Side-chain changes in a minibinder against a Pseudobutyrivibrio macro domain-containing protein

Target sequence: MILKEYDGDLFHVADRDTYYAQGISADFIMKKGISVKFNMTYNTRERLVAKYGNYLEKWDAVNDNSQGFCILEDKVLNLVIKRDYREEPTLLAVSMAFFEMRRIIISKHIRVVSMQRIGCGLEGLNWEDVKQQLEIALEDTDVFIKVYRT

Starting binder, 93 residues: SEKKKRKVAVLLKLIAEGEDAVKNKDGEGFLKVRDKMKKEAEGDRQLSKILKLADDNVKKAMNTDDPEKKFKNMRDYLRNVGTLIGNFDELFR

A model of the two together, with the target as the first chain:
């Protein structure tokens, strides 16, 4: 795995051949930030809602799964990292979602993923901690991770 | 790698022993299993970091007087580690 950090807007400077990753909440409420742009460009929220409604039941199913998931819709890897859109994610949930993303990356032969610093900034996680979890999940893959700082 | 596969196999067996300890309300037995798990993960960067990430559950278990919360956190530790390390087990696939 190769990880490089870039300045600039993900949608203006990323290659057309890239897949994308974004952090979302299990309630699929996407009122602010990059998720609005993903929905305008790829209908991501509308597709997720049409297929699943939301992920609240899966998130709350303590006996069946650990929390943290990844859903591929078109070219967008949707990392379910928190229950409610107002909450801050935990590093454990981010790590779980990254491992689910790993399975998709391998099975779909995804070569490039472009993302922002998932769970960081106003969401409260430290980027060096999140980056470490991303590296742990993908270290043994051939994927090129492009991280765009806002 | 063959070394990581052997470590994952041993860790999965230890998780099963830990689950038995939790079913029997054996908190000391759980802690002994967790110490064995940490020793087995030594020398592997990914496995050691996974165990460390899940250690918050052990800290919560040790900081509560409520037996239900205590054994729930011990169970959650084992489940979280098992899920994360299962990504390296080729037999899981």
């Amino acid at each position: 795995m190769i990880l490089k950090e870039y300045d600039g807007d993900l949608f203006h400077v990323a290659d057309r051949d890239t897949y994308y990753a974004q952090g979302i909440s299990a309630d699929f409420i996407m009122k602010k930030g990059i998720s609005v742009k993903f929905n305008m460009t790829y209908n991501t929220r509308e597709r997720l809602v049409a297929k699943y409604g939301n992920y609240l039941e899966k998130w709350d199913a303590v006996n069946d799964n650990s929390q943290g998931f990844c859903i591929l819709e078109d070219k967008v890897l949707n990392l379910v990292i928190k229950r409610d859109y107002r909450e801050e994610p935990t590093l454990l949930a981010v790590s779980m979602a990254f491992f689910e993303m790993r399975r998709i990356i391998i099975s779909k032969h995804i070569r490039v993923v472009s993302m922002q610093r998932i769970g960081c900034g106003l969401e409260g996680l430290n980027w060096e901690d999140v980056k470490q979890q991303l590296e742990i999940a993908l270290e043994d893959t051939d994927v090129f991770i492009k991280v765009y700082r806002t | 790698s063959e070394k990581k596969k052997r470590k994952v196999a041993v860790l999965l067996k230890l998780i099963a022993e830990g689950e038995d300890a939790v079913k029997n309300k054996d908190g000391e037995g759980f802690l002994k299993v967790r110490d064995k798990m940490k020793k087995e993960a030594e020398g592997d960067r990914q496995l050691s970091k996974i165990l460390k990430l899940a250690d918050d559950n052990v800290k919560k278990a040790m900081n509560t007087d409520d037996p239900e919360k205590k054994f729930k956190n011990m169970r959650d530790y084992l489940r979280n580690v098992g899920t994360l390390i299962g990504n390296f087990d080729e037999l899981f696939r």

The site on this macro domain-containing protein is mostly helical. It includes the target's nonpolar L91, L92, M96, F99 and I136, its charged R102, R103 and E139, and loop residues such as V62, S66 and D140. The binder faces it with helices 3 and 4. All structures and binding outcomes here are computed, and none comes from an experiment.

Each trial alters the parent, meaning the best design so far. Target residues are always marked as such, and all others belong to the binder.

1. What does N87->L do in helix 4? Prediction: the variant is expected to bind more weakly. N87 rests against target F99 and hydrogen-bonds to target R103. Leucine cannot make that bond, but the variant has no reliably modelled position on the target, so the cause is uncertain.

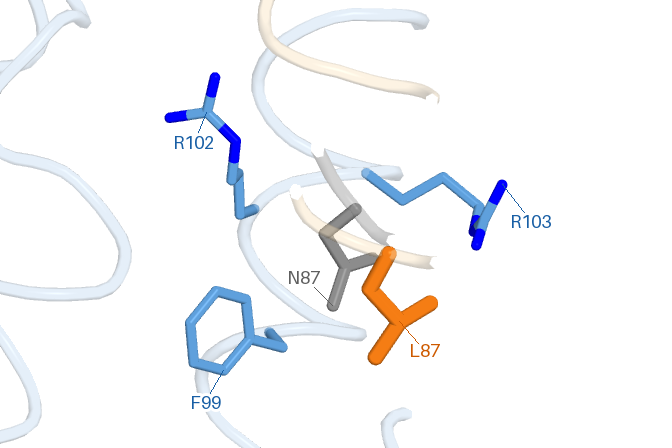
N87->L near target F99, R102 and R103, with the old side chain gray, the new one orange and target residues blue. Only one of the repeated predictions is pictured each time, with dashes for its possible hydrogen bonds; some don't hold up in repeat predictions, and the text doesn't count them.

2. How does K70->F, also in helix 4, fare? Prediction: computed affinity falls. K70 has no stable contact with the target, and the phenylalanine variant cannot be placed with confidence, so contacts do not explain the result.

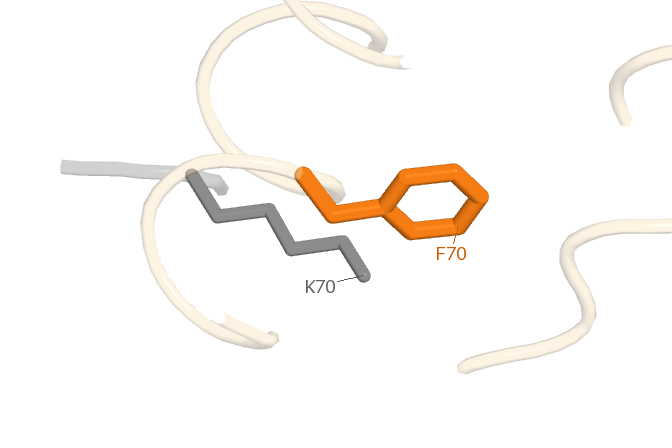
K70->F, with no target residue near enough to draw.

3. What happens with N87->W? Prediction: modelled binding is weaker. A bulky aromatic ring replaces the small amide that meets target F99 and R103. It may fit poorly there, though the complex is too uncertain to show this.

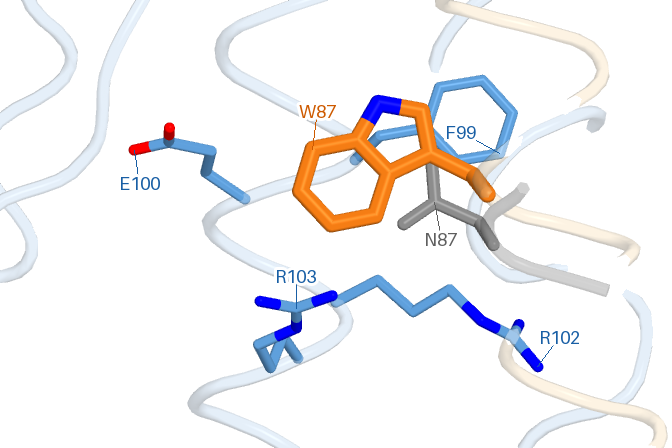
N87->W near target F99, E100, R102 and R103.

4. What is the effect of F88->M in helix 4? Prediction: computed affinity drops. F88 lies against target F99, and a flexible methionine may be a poor substitute for that contact between rings. The new contacts are unresolved.

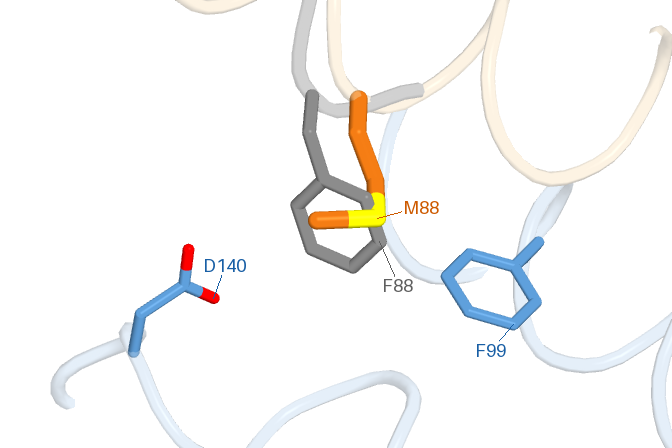
F88->M, laid onto the parent's pose, near target F99 and D140.

5. What about K72->E/F88->L? Prediction: the pair is expected to bind more weakly. It reverses a helix 4 charge that has no lasting target contact and removes the ring beside target F99. No dependable complex emerges, and the two effects cannot be separated.

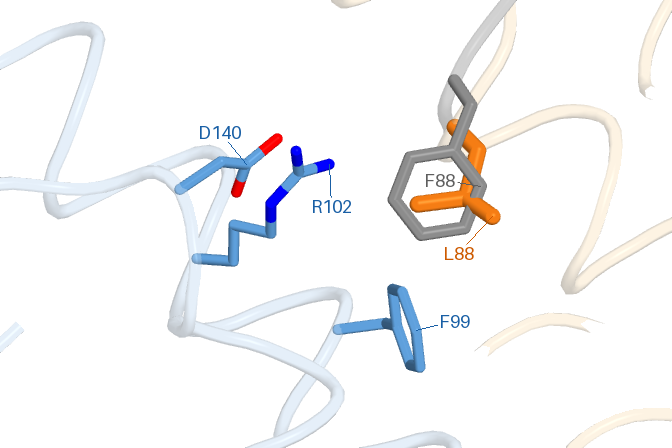
F88->L near target F99, R102 and D140.

6. How does D76->P compare with the parent? Prediction: modelled affinity falls. D76 makes no consistent target contact, and the variant's placement is uncertain. Proline lacks the backbone NH that a helix uses for hydrogen bonding, so it may distort helix 4.

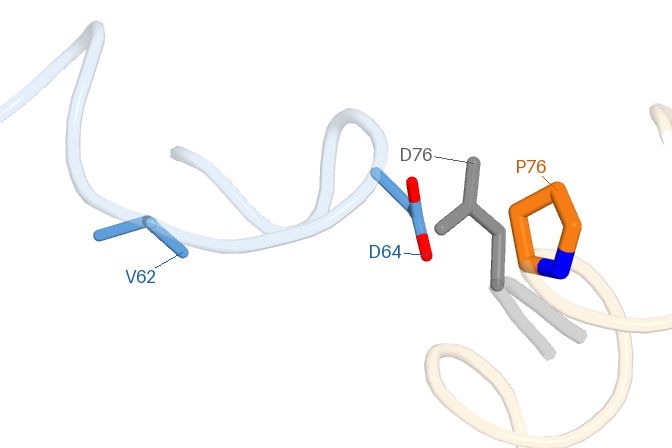
D76->P near target V62 and D64.

7. What does L91->E do near the end of the binder's helix 4? Prediction: the variant is expected to bind more tightly, and it becomes the parent. Neither side chain holds a steady contact here, so the contacts leave the gain unexplained. One possibility is that a negative charge suits the neighbourhood of target R102.

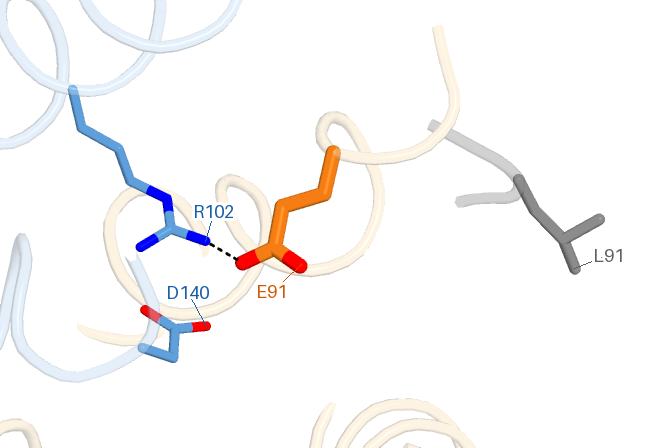
Binder L91->E near target R102 and D140, with the old binder laid onto the new pose.

8. What follows from L84->G/E90->V in helix 4? Prediction: computed affinity falls sharply. L84 sits against target M96 and F99, while E90 has no regular partner. Glycine removes that nonpolar side chain and tends to loosen helices, a plausible cause. However, neither mutation is tested alone, and the variant cannot be reliably positioned.

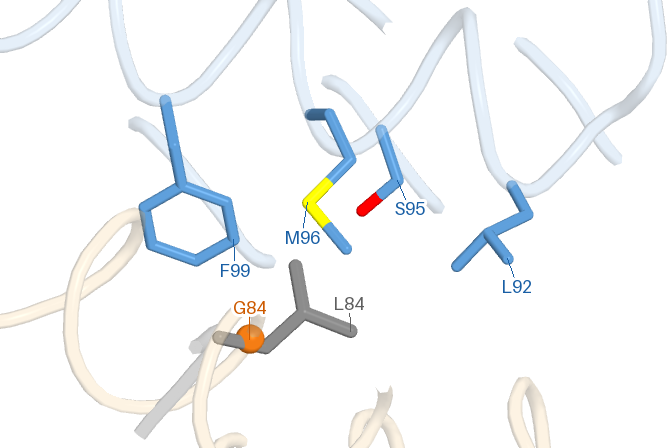
L84->G, laid onto the parent's pose, near target L92, S95, M96 and F99.

9. How does N80->L in helix 4 affect binding? Prediction: the design is modelled to bind more weakly. N80 hydrogen-bonds to target S66. Leucine instead touches target L92 and M96, while L53 loses contact with target L91. This spot beside a target loop may prefer a compact polar group.

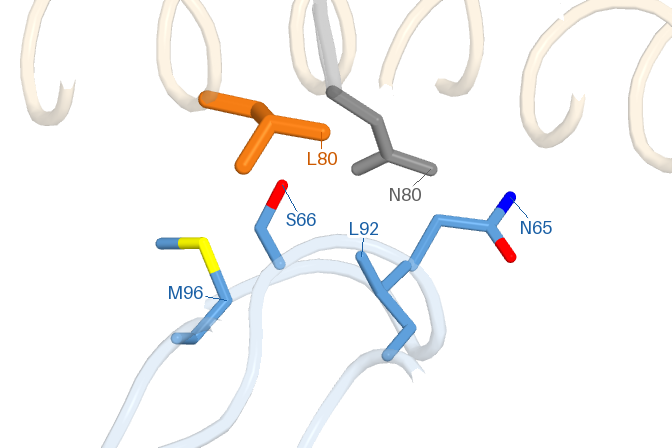
N80->L near target N65, S66, L92 and M96.

10. What comes of L84->V/N87->L? Prediction: computed affinity rises greatly, and both mutations pass into the parent. V84 keeps the contacts with target M96 and F99. In the outgoing parent N87 touches only target F99, whereas L87 also reaches target E100. In helix 3, Q46 gains contact with target F99 and a hydrogen bond to the backbone of target A137, and K49 gains one to target Q132. The smaller valine and less polar leucine may together let the helices settle better. N87->L alone lowers predicted affinity in the starting design, so its effect seems to depend on context, and neither mutation earns sole credit.

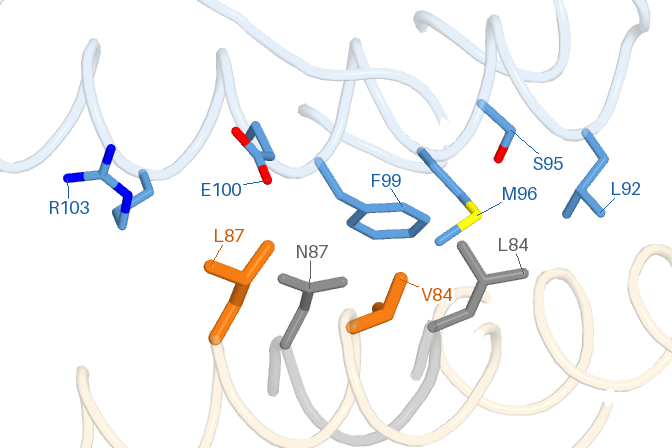
L84->V/N87->L near target L92, S95, M96, F99, E100 and R103.

11. What does N80->F do? Prediction: modelled binding is far weaker. The ring keeps contact with target M96 and adds target N65 and L92, but gives up the hydrogen bond to target S66. Elsewhere, K4 forms a salt bridge with target D140, I50 meets target F99 and E91 meets target R102, while Q46 and K49 lose the contacts gained in trial 10. The bulky ring may disturb the fit of helix 3, despite the added contacts.

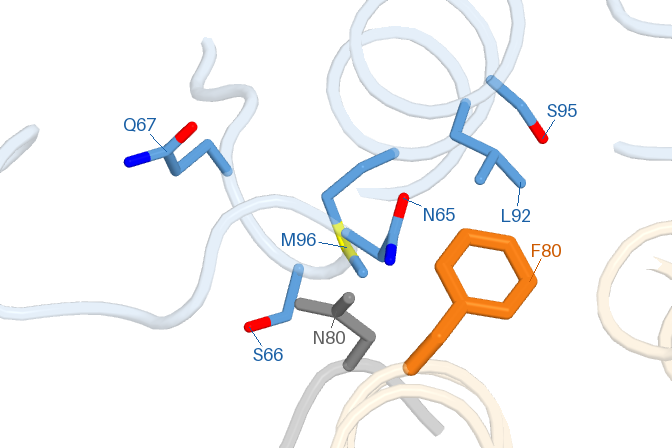
N80->F near target N65, S66, L92 and M96.

12. How does T83->S/F88->L fare? Prediction: computed affinity falls. In helix 4, S83 trades threonine's contact with target M96 for a hydrogen bond to target S66. L88 still touches target R102 but loses target F99. Hydrogen bonds from Q46 to target A137 and D140, and from K49 to target Q132, disappear. I50 gains contact with target F99, and D44 comes near the like charge of target E139. Reduced packing by helix 4 may be responsible, through either mutation or both.

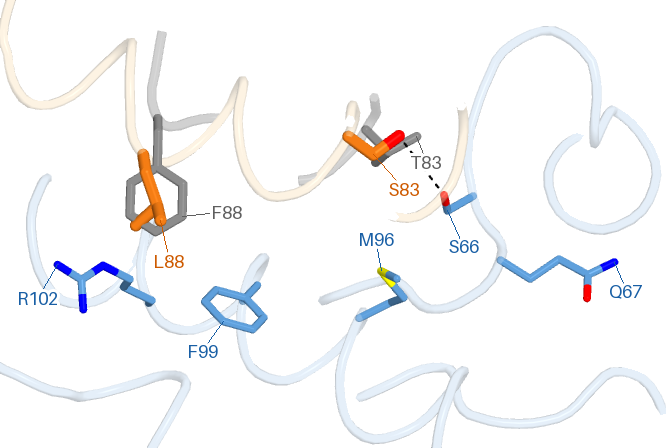
T83->S/F88->L near target S66, Q67, M96, F99 and R102.

13. What is the effect of K49->Q in helix 3? Prediction: the design is expected to bind more tightly and takes over as the parent. Both side chains lie against target Q133 and I136, but the hydrogen bond moves from target Q132 to target Q133. Glutamine's neutral amide can both donate and accept hydrogen bonds, which may suit this partner.

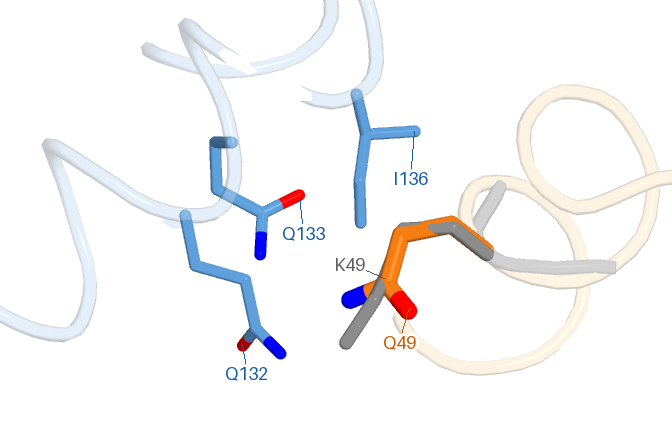
K49->Q near target Q132, Q133 and I136.

14. What happens with N80->M? Prediction: modelled affinity drops. Methionine touches target L92 in place of target M96, and E90 gains a salt bridge with target R103. In this parent N80 shows no hydrogen bond to target S66, so losing that bond cannot explain every result at position 80. Size or polarity may matter more.

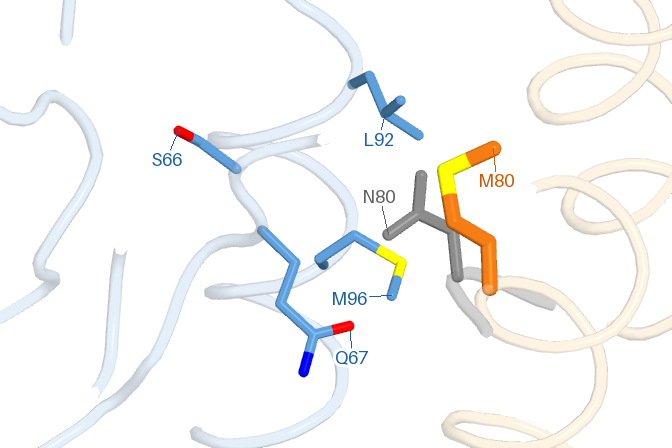
N80->M near target S66, Q67, L92 and M96.

15. What does L53->Y/N80->Y do? Prediction: the variant is expected to bind far more weakly. In helix 3, Y53 keeps contact with target L91 but exchanges target L92 for target Q133, while Y80 meets target L92 instead of target M96. The binder shifts, and Q46 loses its contacts with target F99 and I136 and its bond to the backbone of target A137. The rings may crowd the interface, though the share of each is unknown.

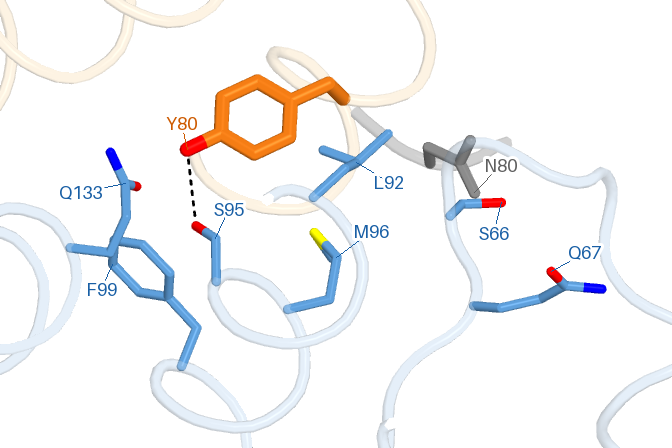
N80->Y near target S66, Q67, L92, S95, M96 and F99.

16. How does F88->Q compare with the parent? Prediction: computed affinity falls. Phenylalanine presses against target F99 and R102, whereas glutamine only grazes them, and Q46 loses contact with target E139. As with the methionine and leucine variants, the result suggests that a broad aromatic face suits this position.

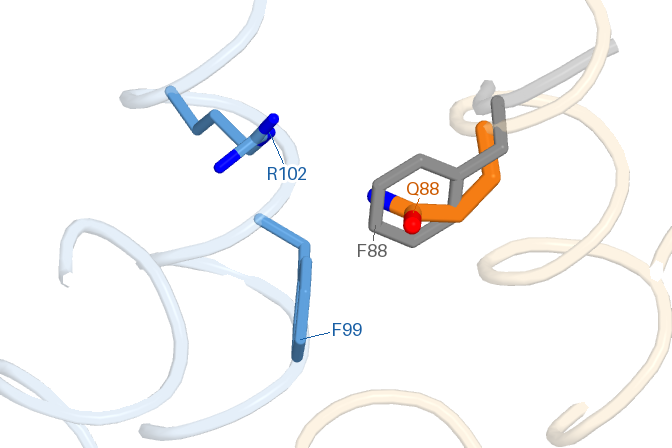
F88->Q near target F99 and R102.

The best design overall comes from trial 13. It carries K49->Q/L84->V/N87->L/L91->E and is predicted to bind far more tightly than the start, with a confidently modelled interface.

Final sequence: SEKKKRKVAVLLKLIAEGEDAVKNKDGEGFLKVRDKMKKEAEGDRQLSQILKLADDNVKKAMNTDDPEKKFKNMRDYLRNVGTVIGLFDEEFR

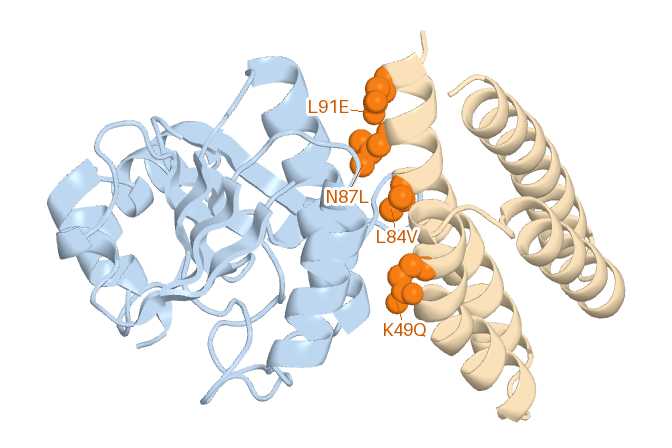
The whole final complex, with the target pale blue, the binder pale orange and side chains that differ from the start as orange spheres.

What does this target want from a binder? The predictions favor a closely fitting, largely nonpolar face on helix 4, with T83 against target M96, V84 against target M96 and F99, and L87 and an aromatic F88 against target F99. Valine at 84 and leucine at 87 are supported as a pair. L53 extends the packing to target L91 and L92.

Around that core, the predictions favor polar side chains. Q46 hydrogen-bonds to target D140 and the backbone of target I136 and A137, and Q49 to target Q133. In the final model, E91 forms a salt bridge with target R102. R45 pairs with target E139 and R79 bonds to the backbone of target V62, although no trial varies R45, Q46 or R79.

Position 80 fares best as a compact, polar asparagine. The predictions argue against larger, less polar residues there, against tryptophan at 87 or phenylalanine at 70, and against removing the ring at 88. They also disfavor proline at 76 and, less certainly, glycine at 84.